# Reading a minibinder interface on a tail collar domain

The surface this binder covers on the tail collar domain of Rivihabitans pingtungensis is a patchwork of short helices and loops, with aromatic rings, methionines and alanines set among polar side chains. The binder is a 64-residue miniprotein that lays two helices across it. All structures and outcomes here are computed rather than measured, so real binding may differ.

Target sequence: MEAFIGTIMPWAGNYVPQGWLACDGATYSFMQQSQFQALYAVIGNTYGGSSAAQTFAVPDLRGRVPMGAGNALRPGTVTTLSVGAGTTQLPALAVNYIICYNGLFPMRDD

Starting binder sequence: SKNLTGKEKHKEAIRIGRVYKRAYKKLEREFRKENGGKEPTEEQKAELFDKILPEFERQLEALR

Predicted complex (target, then binder):
């Protein structure tokens, strides 16, 4: 089953599968690296890069918890969460995150 | 274009990118011709690309 371009998912494999990129904040040229053109069309510069410089970035989820976006926190917003007081810590397990660049172009209604 | 499948839209996005890459490369060649063979700086490349960027973005938006 083929994923939609722009799908982000946790990934436990030893290497990034073909058709996916690590969500490590890297910048890509959508003009020089044509395989990423469709991903650029889907996510634009939401996570960085500059259209004038012919670039875009993938999300950087290293050391970050993805959270639901909305009107209060727009997609691409980096923020911190306050938890408890003082020395409160939350247990966490790091996994890699990947984003699809080769798959189905998402359809839009109207 | 309005009846394209997701696979066809994926290929169309790549095709649009190639068309505008060629258009951009033509602008770079014209720049060199007008500037004694000098390569554009990164700022000048951005200015050249900005000439085609609105239409390029419009073509990509049409896929969505």
């Amino acid at each position: 089953m083929e994923a939609f371009i722009g799908t982000i998912m946790p990934w436990a494999g030893n290497y990034v599968p073909q058709g996916w990129l690590a969500c490590d904040g890297a910048t890509y040229s959508f003009m020089q690296q044509s395989q990423f053109q469709a991903l650029y069309a889907v996510i634009g510069n939401t996570y960085g890069g500059s259209s004038a410089a012919q670039t875009f970035a993938v999300p950087d989820l290293r050391g970050r918890v993805p959270m639901g976006a909305g009107n209060a926190l727009r997609p691409g917003t980096v923020t911190t969460l306050s938890v408890g007081a003082g020395t409160t810590q939350l247990p966490a397990l790091a996994v890699n995150y990947i984003i699809c660049y080769n798959g189905l172009f998402p359809m839009r209604d109207d | 274009s309005k009846n394209l499948t997701g696979k066809e839209k994926h290929k169309e996005a790549i095709r649009i990118g190639r068309v505008y890459k060629r258009a951009y490369k033509k602008l770079e060649r014209e720049f060199r011709k007008e500037n004694g063979g000098k390569e554009p700086t990164e700022e000048q490349k951005a200015e050249l690309f900005d000439k085609i960027l609105p239409e390029f973005e419009r073509q990509l938006e049409a896929l969505r």

In the starting model, the binder's first helix meets target A38 and the loop around F105, then reaches toward M31. Its second helix crosses target A52, F30, M31 and Y40. Salt bridges link binder K7 to target E2 and binder E61 to target R108. Each variant is built on, and compared with, the best design so far.

## Y24F

What happens when Y24F removes a hydroxyl from the binder's first helix?

The modelled interface improves, and Y24F is kept. The tyrosine only grazes target Q54, whereas phenylalanine rests against it, perhaps because the ring sits closer without its hydroxyl. Elsewhere, binder R64 loses its packing against target F105.

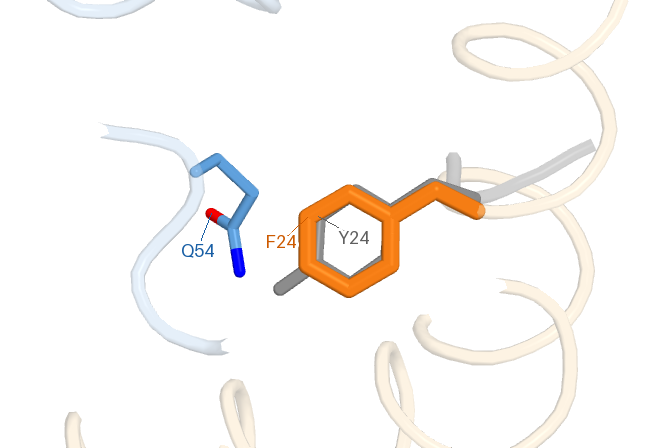
Y24F beside target Q54, with the old side chain gray, the new one orange and the target's residues blue. In every panel, a dashed line is a polar contact in that particular model; the discussion ignores those that don't recur across predictions.

## H10A

How does the design respond when H10A shortens a first-helix side chain?

The substitution is predicted to be neutral and is not kept. Histidine lies against target I5, A38 and N102 and hydrogen-bonds to the G103 backbone, while alanine makes only glancing contacts. Those interactions apparently bring little net benefit.

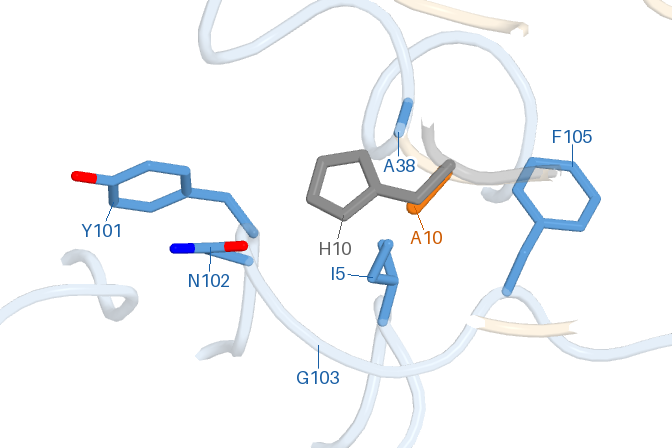
H10A among target I5, A38, N102 and G103.

## H10Q, F56W and R64Q

What follows from combining H10Q, F56W and R64Q?

Predicted affinity is far lower, and the variant is dropped. It cannot be placed reliably on the target, so its contacts are unknown. Binder F56 previously fitted against target F30, M31, Q37 and Y40, where tryptophan may be too bulky, but this variant cannot separate the three substitutions.

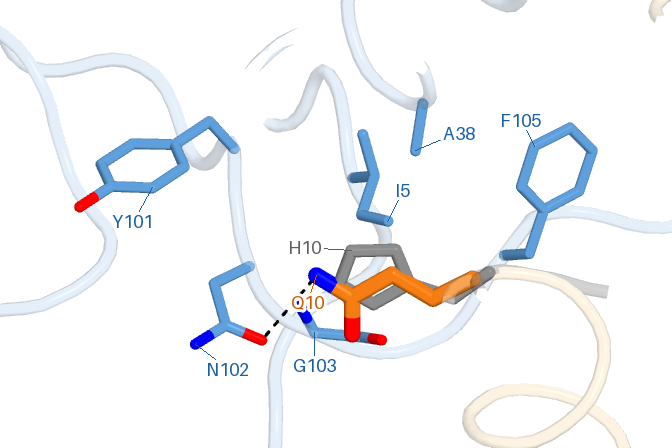
H10Q with target I5, A38, N102 and F105.

## I14T

Does I14T, in the first helix, make a difference?

The modelled interface deteriorates sharply, so I14 stays. Both side chains merely brush target S34 and Q37, leaving the result unexplained by contacts. Threonine is more polar and less favorable in helices, so it might disturb the binder's own structure.

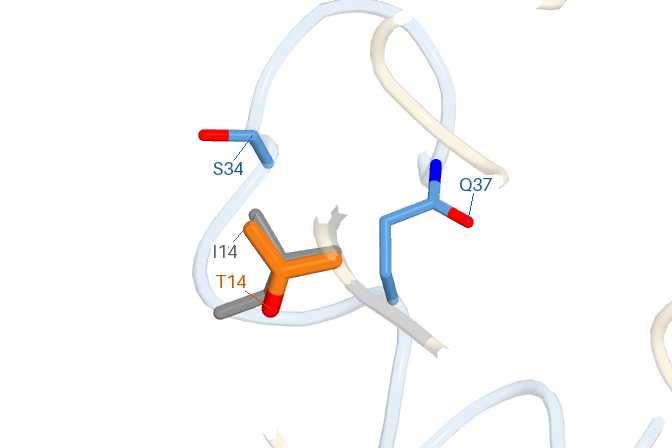
I14T near target S34 and Q37.

## A23K

What does A23K do by adding a charge to the first helix?

Predicted affinity is essentially unchanged, and A23 remains. Neither residue makes lasting contact with the target, which probably explains the tolerance.

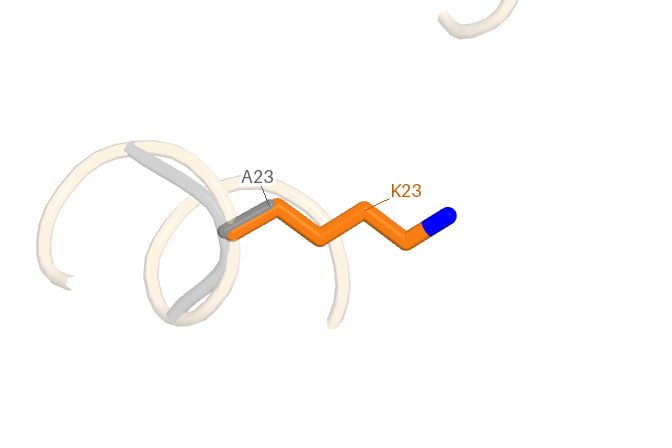
A23K, with no target residue close enough to draw.

## H10Q

How does H10Q fare alone?

The predicted effect is neutral, and the substitution is left out. Like histidine, glutamine touches target I5, A38 and N102, but it hydrogen-bonds to N102 in place of the G103 backbone. Binder K7 also gains packing with target E2 and a hydrogen bond to N102. This suggests that the earlier triple's loss involves F56W, R64Q or both.

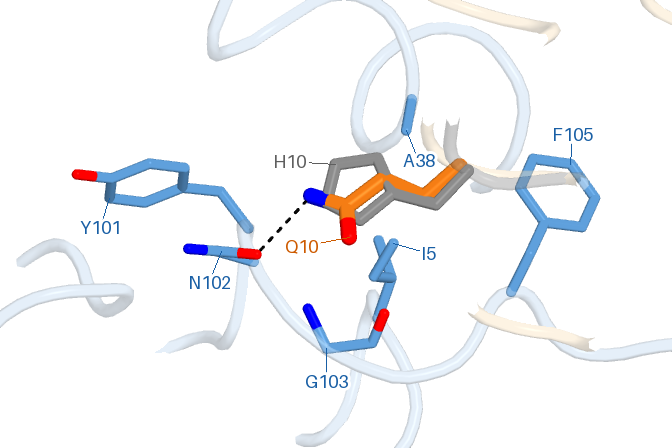
H10Q beside target I5, A38, N102 and G103.

## F49L

What comes of F49L, which exchanges a second-helix ring for a branched side chain?

It is predicted to be strongly deleterious, so F49 is retained. Phenylalanine nestles among target F30, M31, A52 and Q54, while the leucine variant has no dependable placement. Hydrophobicity alone seems insufficient: a broad, flat ring may be needed to span this patch.

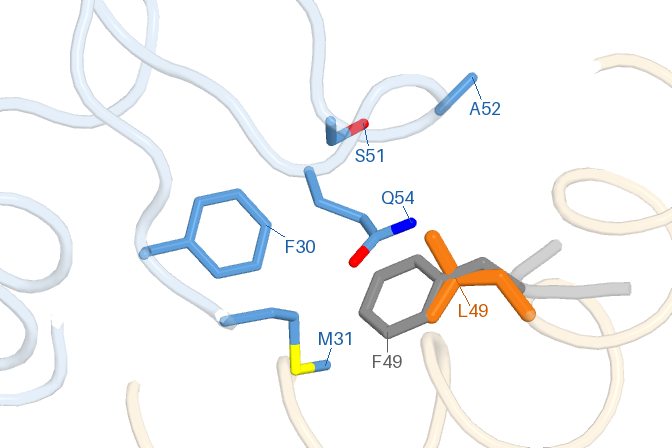
F49L among target F30, M31, A52 and Q54.

## G6R

What changes when G6R puts a long side chain near the start of the first helix?

The modelled interface is about as good as before, and G6 stays. Arginine preserves the backbone hydrogen bond to target F105, adds another bond to that backbone, and lies along F4, L104, F105 and M107. Binder K7 and R64 gain contacts too. The cost of immobilizing a flexible side chain may offset these additions.

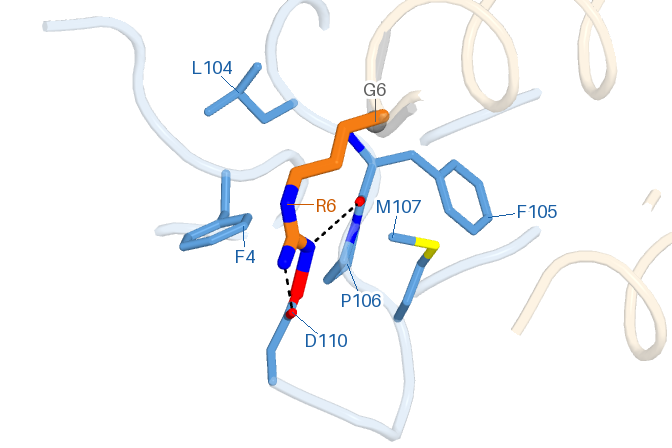
G6R with target F4, L104, F105 and M107.

## Y20F

What is the effect of Y20F, another hydroxyl removal in the first helix?

Predicted affinity is lower, and Y20 remains. Either ring only skims target M31, but binder F56 loses its packing against target Q37. The hydroxyl may help position nearby parts of the binder.

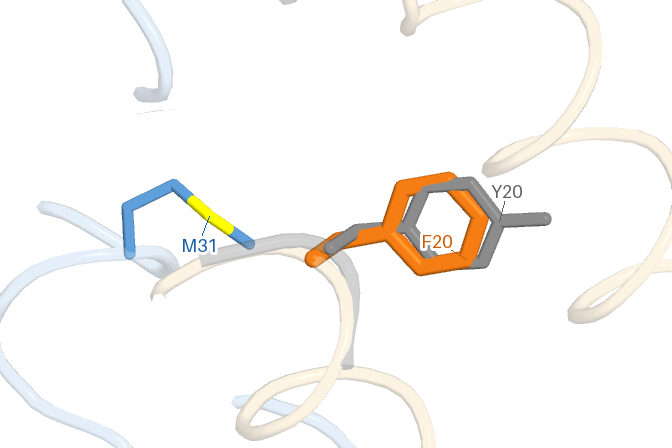
Y20F near target M31.

## K9H, H10A and D50K

How do K9H, H10A and D50K perform together?

The predicted effect is positive, and all three are carried forward alongside Y24F. Binder H9 rests on target F105 and M107 as lysine did, while A10 gives up histidine's close contacts. In the second helix, K50 settles against target A52, which aspartate hardly reached, and binder K7 adds packing with target E2.

Lysine's long hydrocarbon stem plausibly suits the alanine methyl group. H10A was neutral alone, but the gain could come from K9H, D50K or the combination.

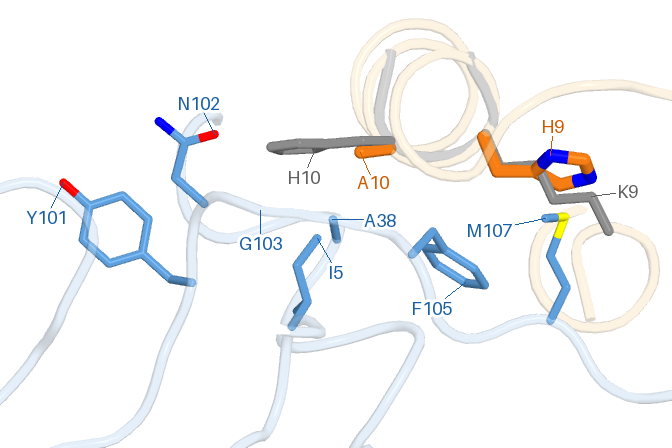
H10A and K9H with target I5, A38, F105 and M107.

## E28L, K45R and E57K

Where does the combination of E28L, K45R and E57K lead?

The modelled interface deteriorates greatly, and none is kept. Binder position 28 has no stable target contact either way, and position 45 still just grazes target Q54. Binder E57 hydrogen-bonds to target Y40, whereas K57 bonds to S51. Packing is also lost between binder K7 and target E2 and L104, and between binder K50 and target A52. The charge reversal is a plausible cause, though it is not isolated.

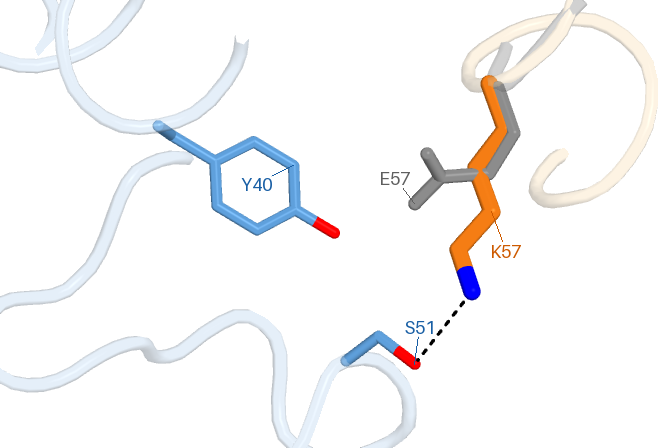
E57K with target Y40 and S51.

## R18K

Does R18K, a swap of positive residues in the first helix, matter?

Predicted affinity holds about level, and R18 stays. Arginine has no persistent target contact and lysine only brushes target S34, consistent with a peripheral position.

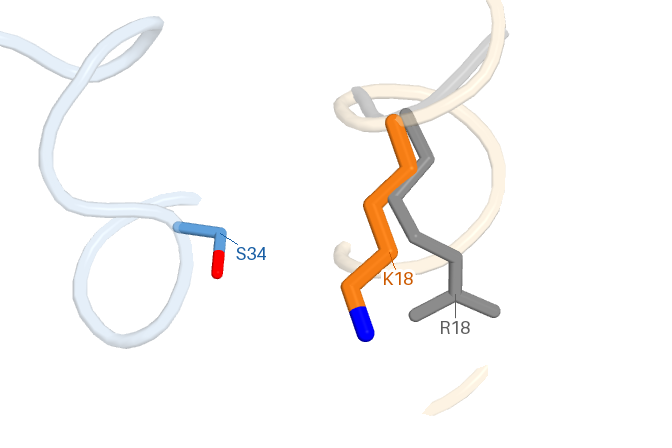
R18K near target S34.

## L4F

What happens when L4F places a ring in the binder's opening loop?

The substitution is predicted to be neutral and is not adopted. Neither side chain engages the target consistently, so the larger hydrophobic surface seems to go unused.

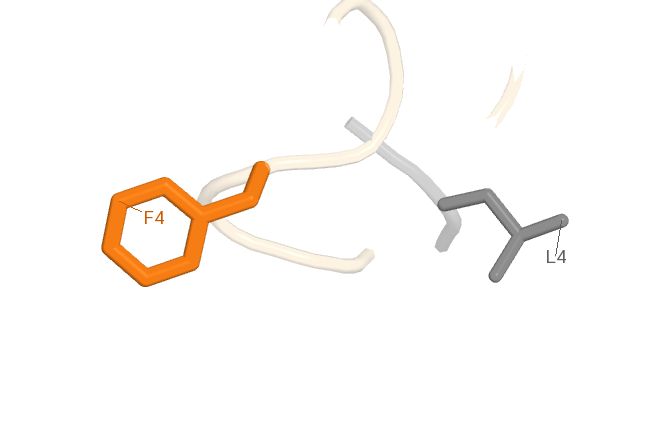
L4F, with the old binder laid onto the new pose and no target residue close enough to draw.

## A13T

How does A13T, a small enlargement in the first helix, turn out?

The predicted effect is strongly negative, so A13 is retained. Alanine sits against target Q37 and A38, and with threonine the model finds no convincing arrangement of the complex. There may be too little room here for a branched, polar side chain.

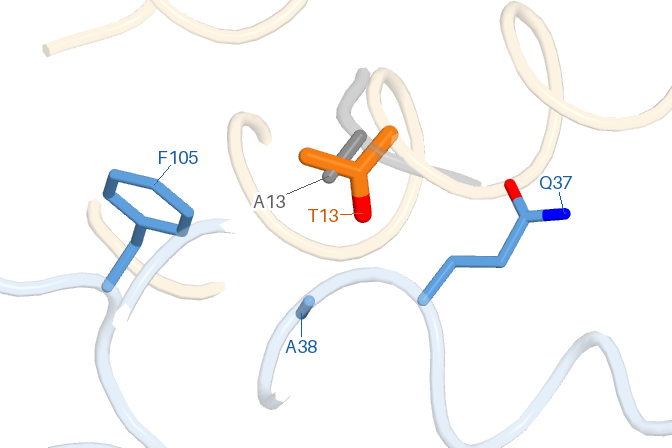
A13T beside target Q37, A38 and F105.

## R18K, K45R and E57K

What results when R18K accompanies K45R and E57K?

Predicted affinity is much lower, and the variant is discarded. Binder K18 and R45 lightly touch target S34 and Q54, respectively. Binder position 57 loses its hydrogen bond to target Y40, and the salt bridge from binder E61 to target R108 disappears. Both variants containing K45R and E57K fare badly. The lost bond points toward E57K, since glutamate can accept a hydrogen bond from tyrosine and charged lysine cannot, but K45R is not ruled out.

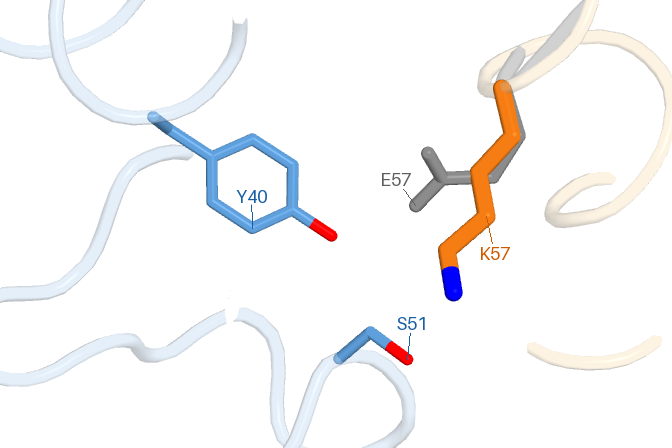
E57K near target Y40 and S51.

## K25R

What does K25R bring to the first helix?

The modelled interface is effectively no better or worse, and K25 remains. The charge is preserved, and neither residue holds a contact with the target.

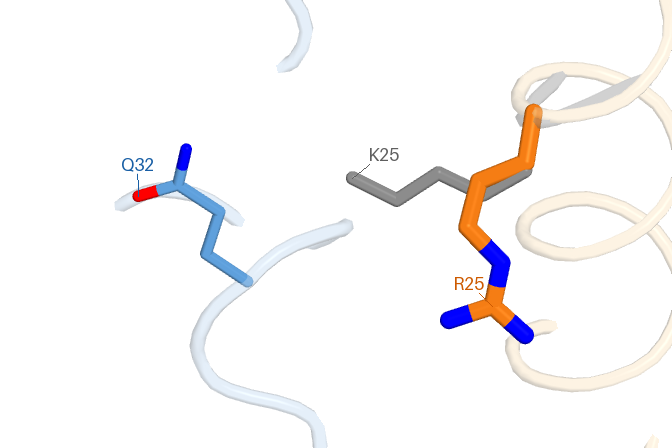
K25R with target Q32.

## I14A, F49Y and R64K

How does the design take I14A, F49Y and R64K together?

The combination is predicted to be highly deleterious and is set aside. No trustworthy bound structure emerges. Beforehand, binder I14 skims target S34 and Q37, binder F49 fits among target F30, M31, S51, A52 and Q54, and binder R64 touches target R108 and hydrogen-bonds to the A41 backbone. Positions 14 and 49 were each sensitive earlier, but any of the three substitutions could contribute.

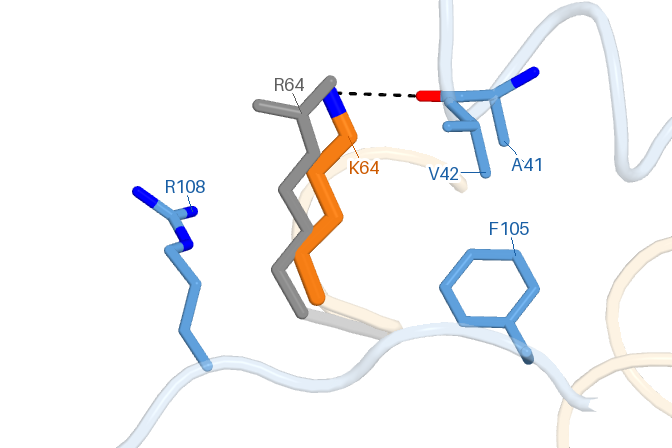
R64K with target A41, V42, F105 and R108.

## The final design and the target's preferences

The best design overall carries Y24F, K9H, H10A and D50K. Its interface is modelled with confidence, and its predicted affinity is far higher than the starting binder's.

Final binder sequence: SKNLTGKEHAKEAIRIGRVYKRAFKKLEREFRKENGGKEPTEEQKAELFKKILPEFERQLEALR

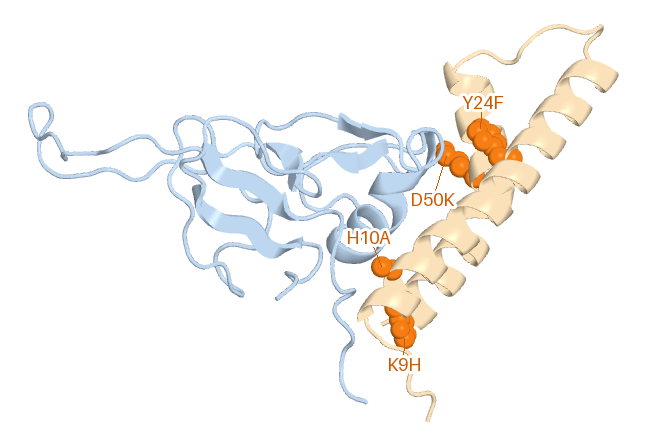
The final complex, with the target pale blue, the binder pale orange and side chains that differ from the start as orange spheres.

The predictions favor a binder that covers target F30 and M31 with phenylalanines at 49 and 56, the evidence being most direct for F49. They also favor a small alanine at binder 13 against target Q37 and A38, and phenylalanine at binder 24 against target Q54. Binder H9, on target F105 and M107, and binder K50, on target A52, are supported as a set with A10.

The favored model also keeps binder L60 and L63 on target Y40 and F105, respectively, a hydrogen bond from binder E57 to target Y40, and the salt bridges of binder K7 and E61. Binder I14 and Y20 appear worth preserving despite their faint contacts.

The predictions argue against leucine at binder 49, threonine at 13 or 14, phenylalanine at 20, and pairing E57K with K45R. Extra contacts at binder 6 and the single substitutions tried at 4, 18, 23 and 25 offer no expected gain.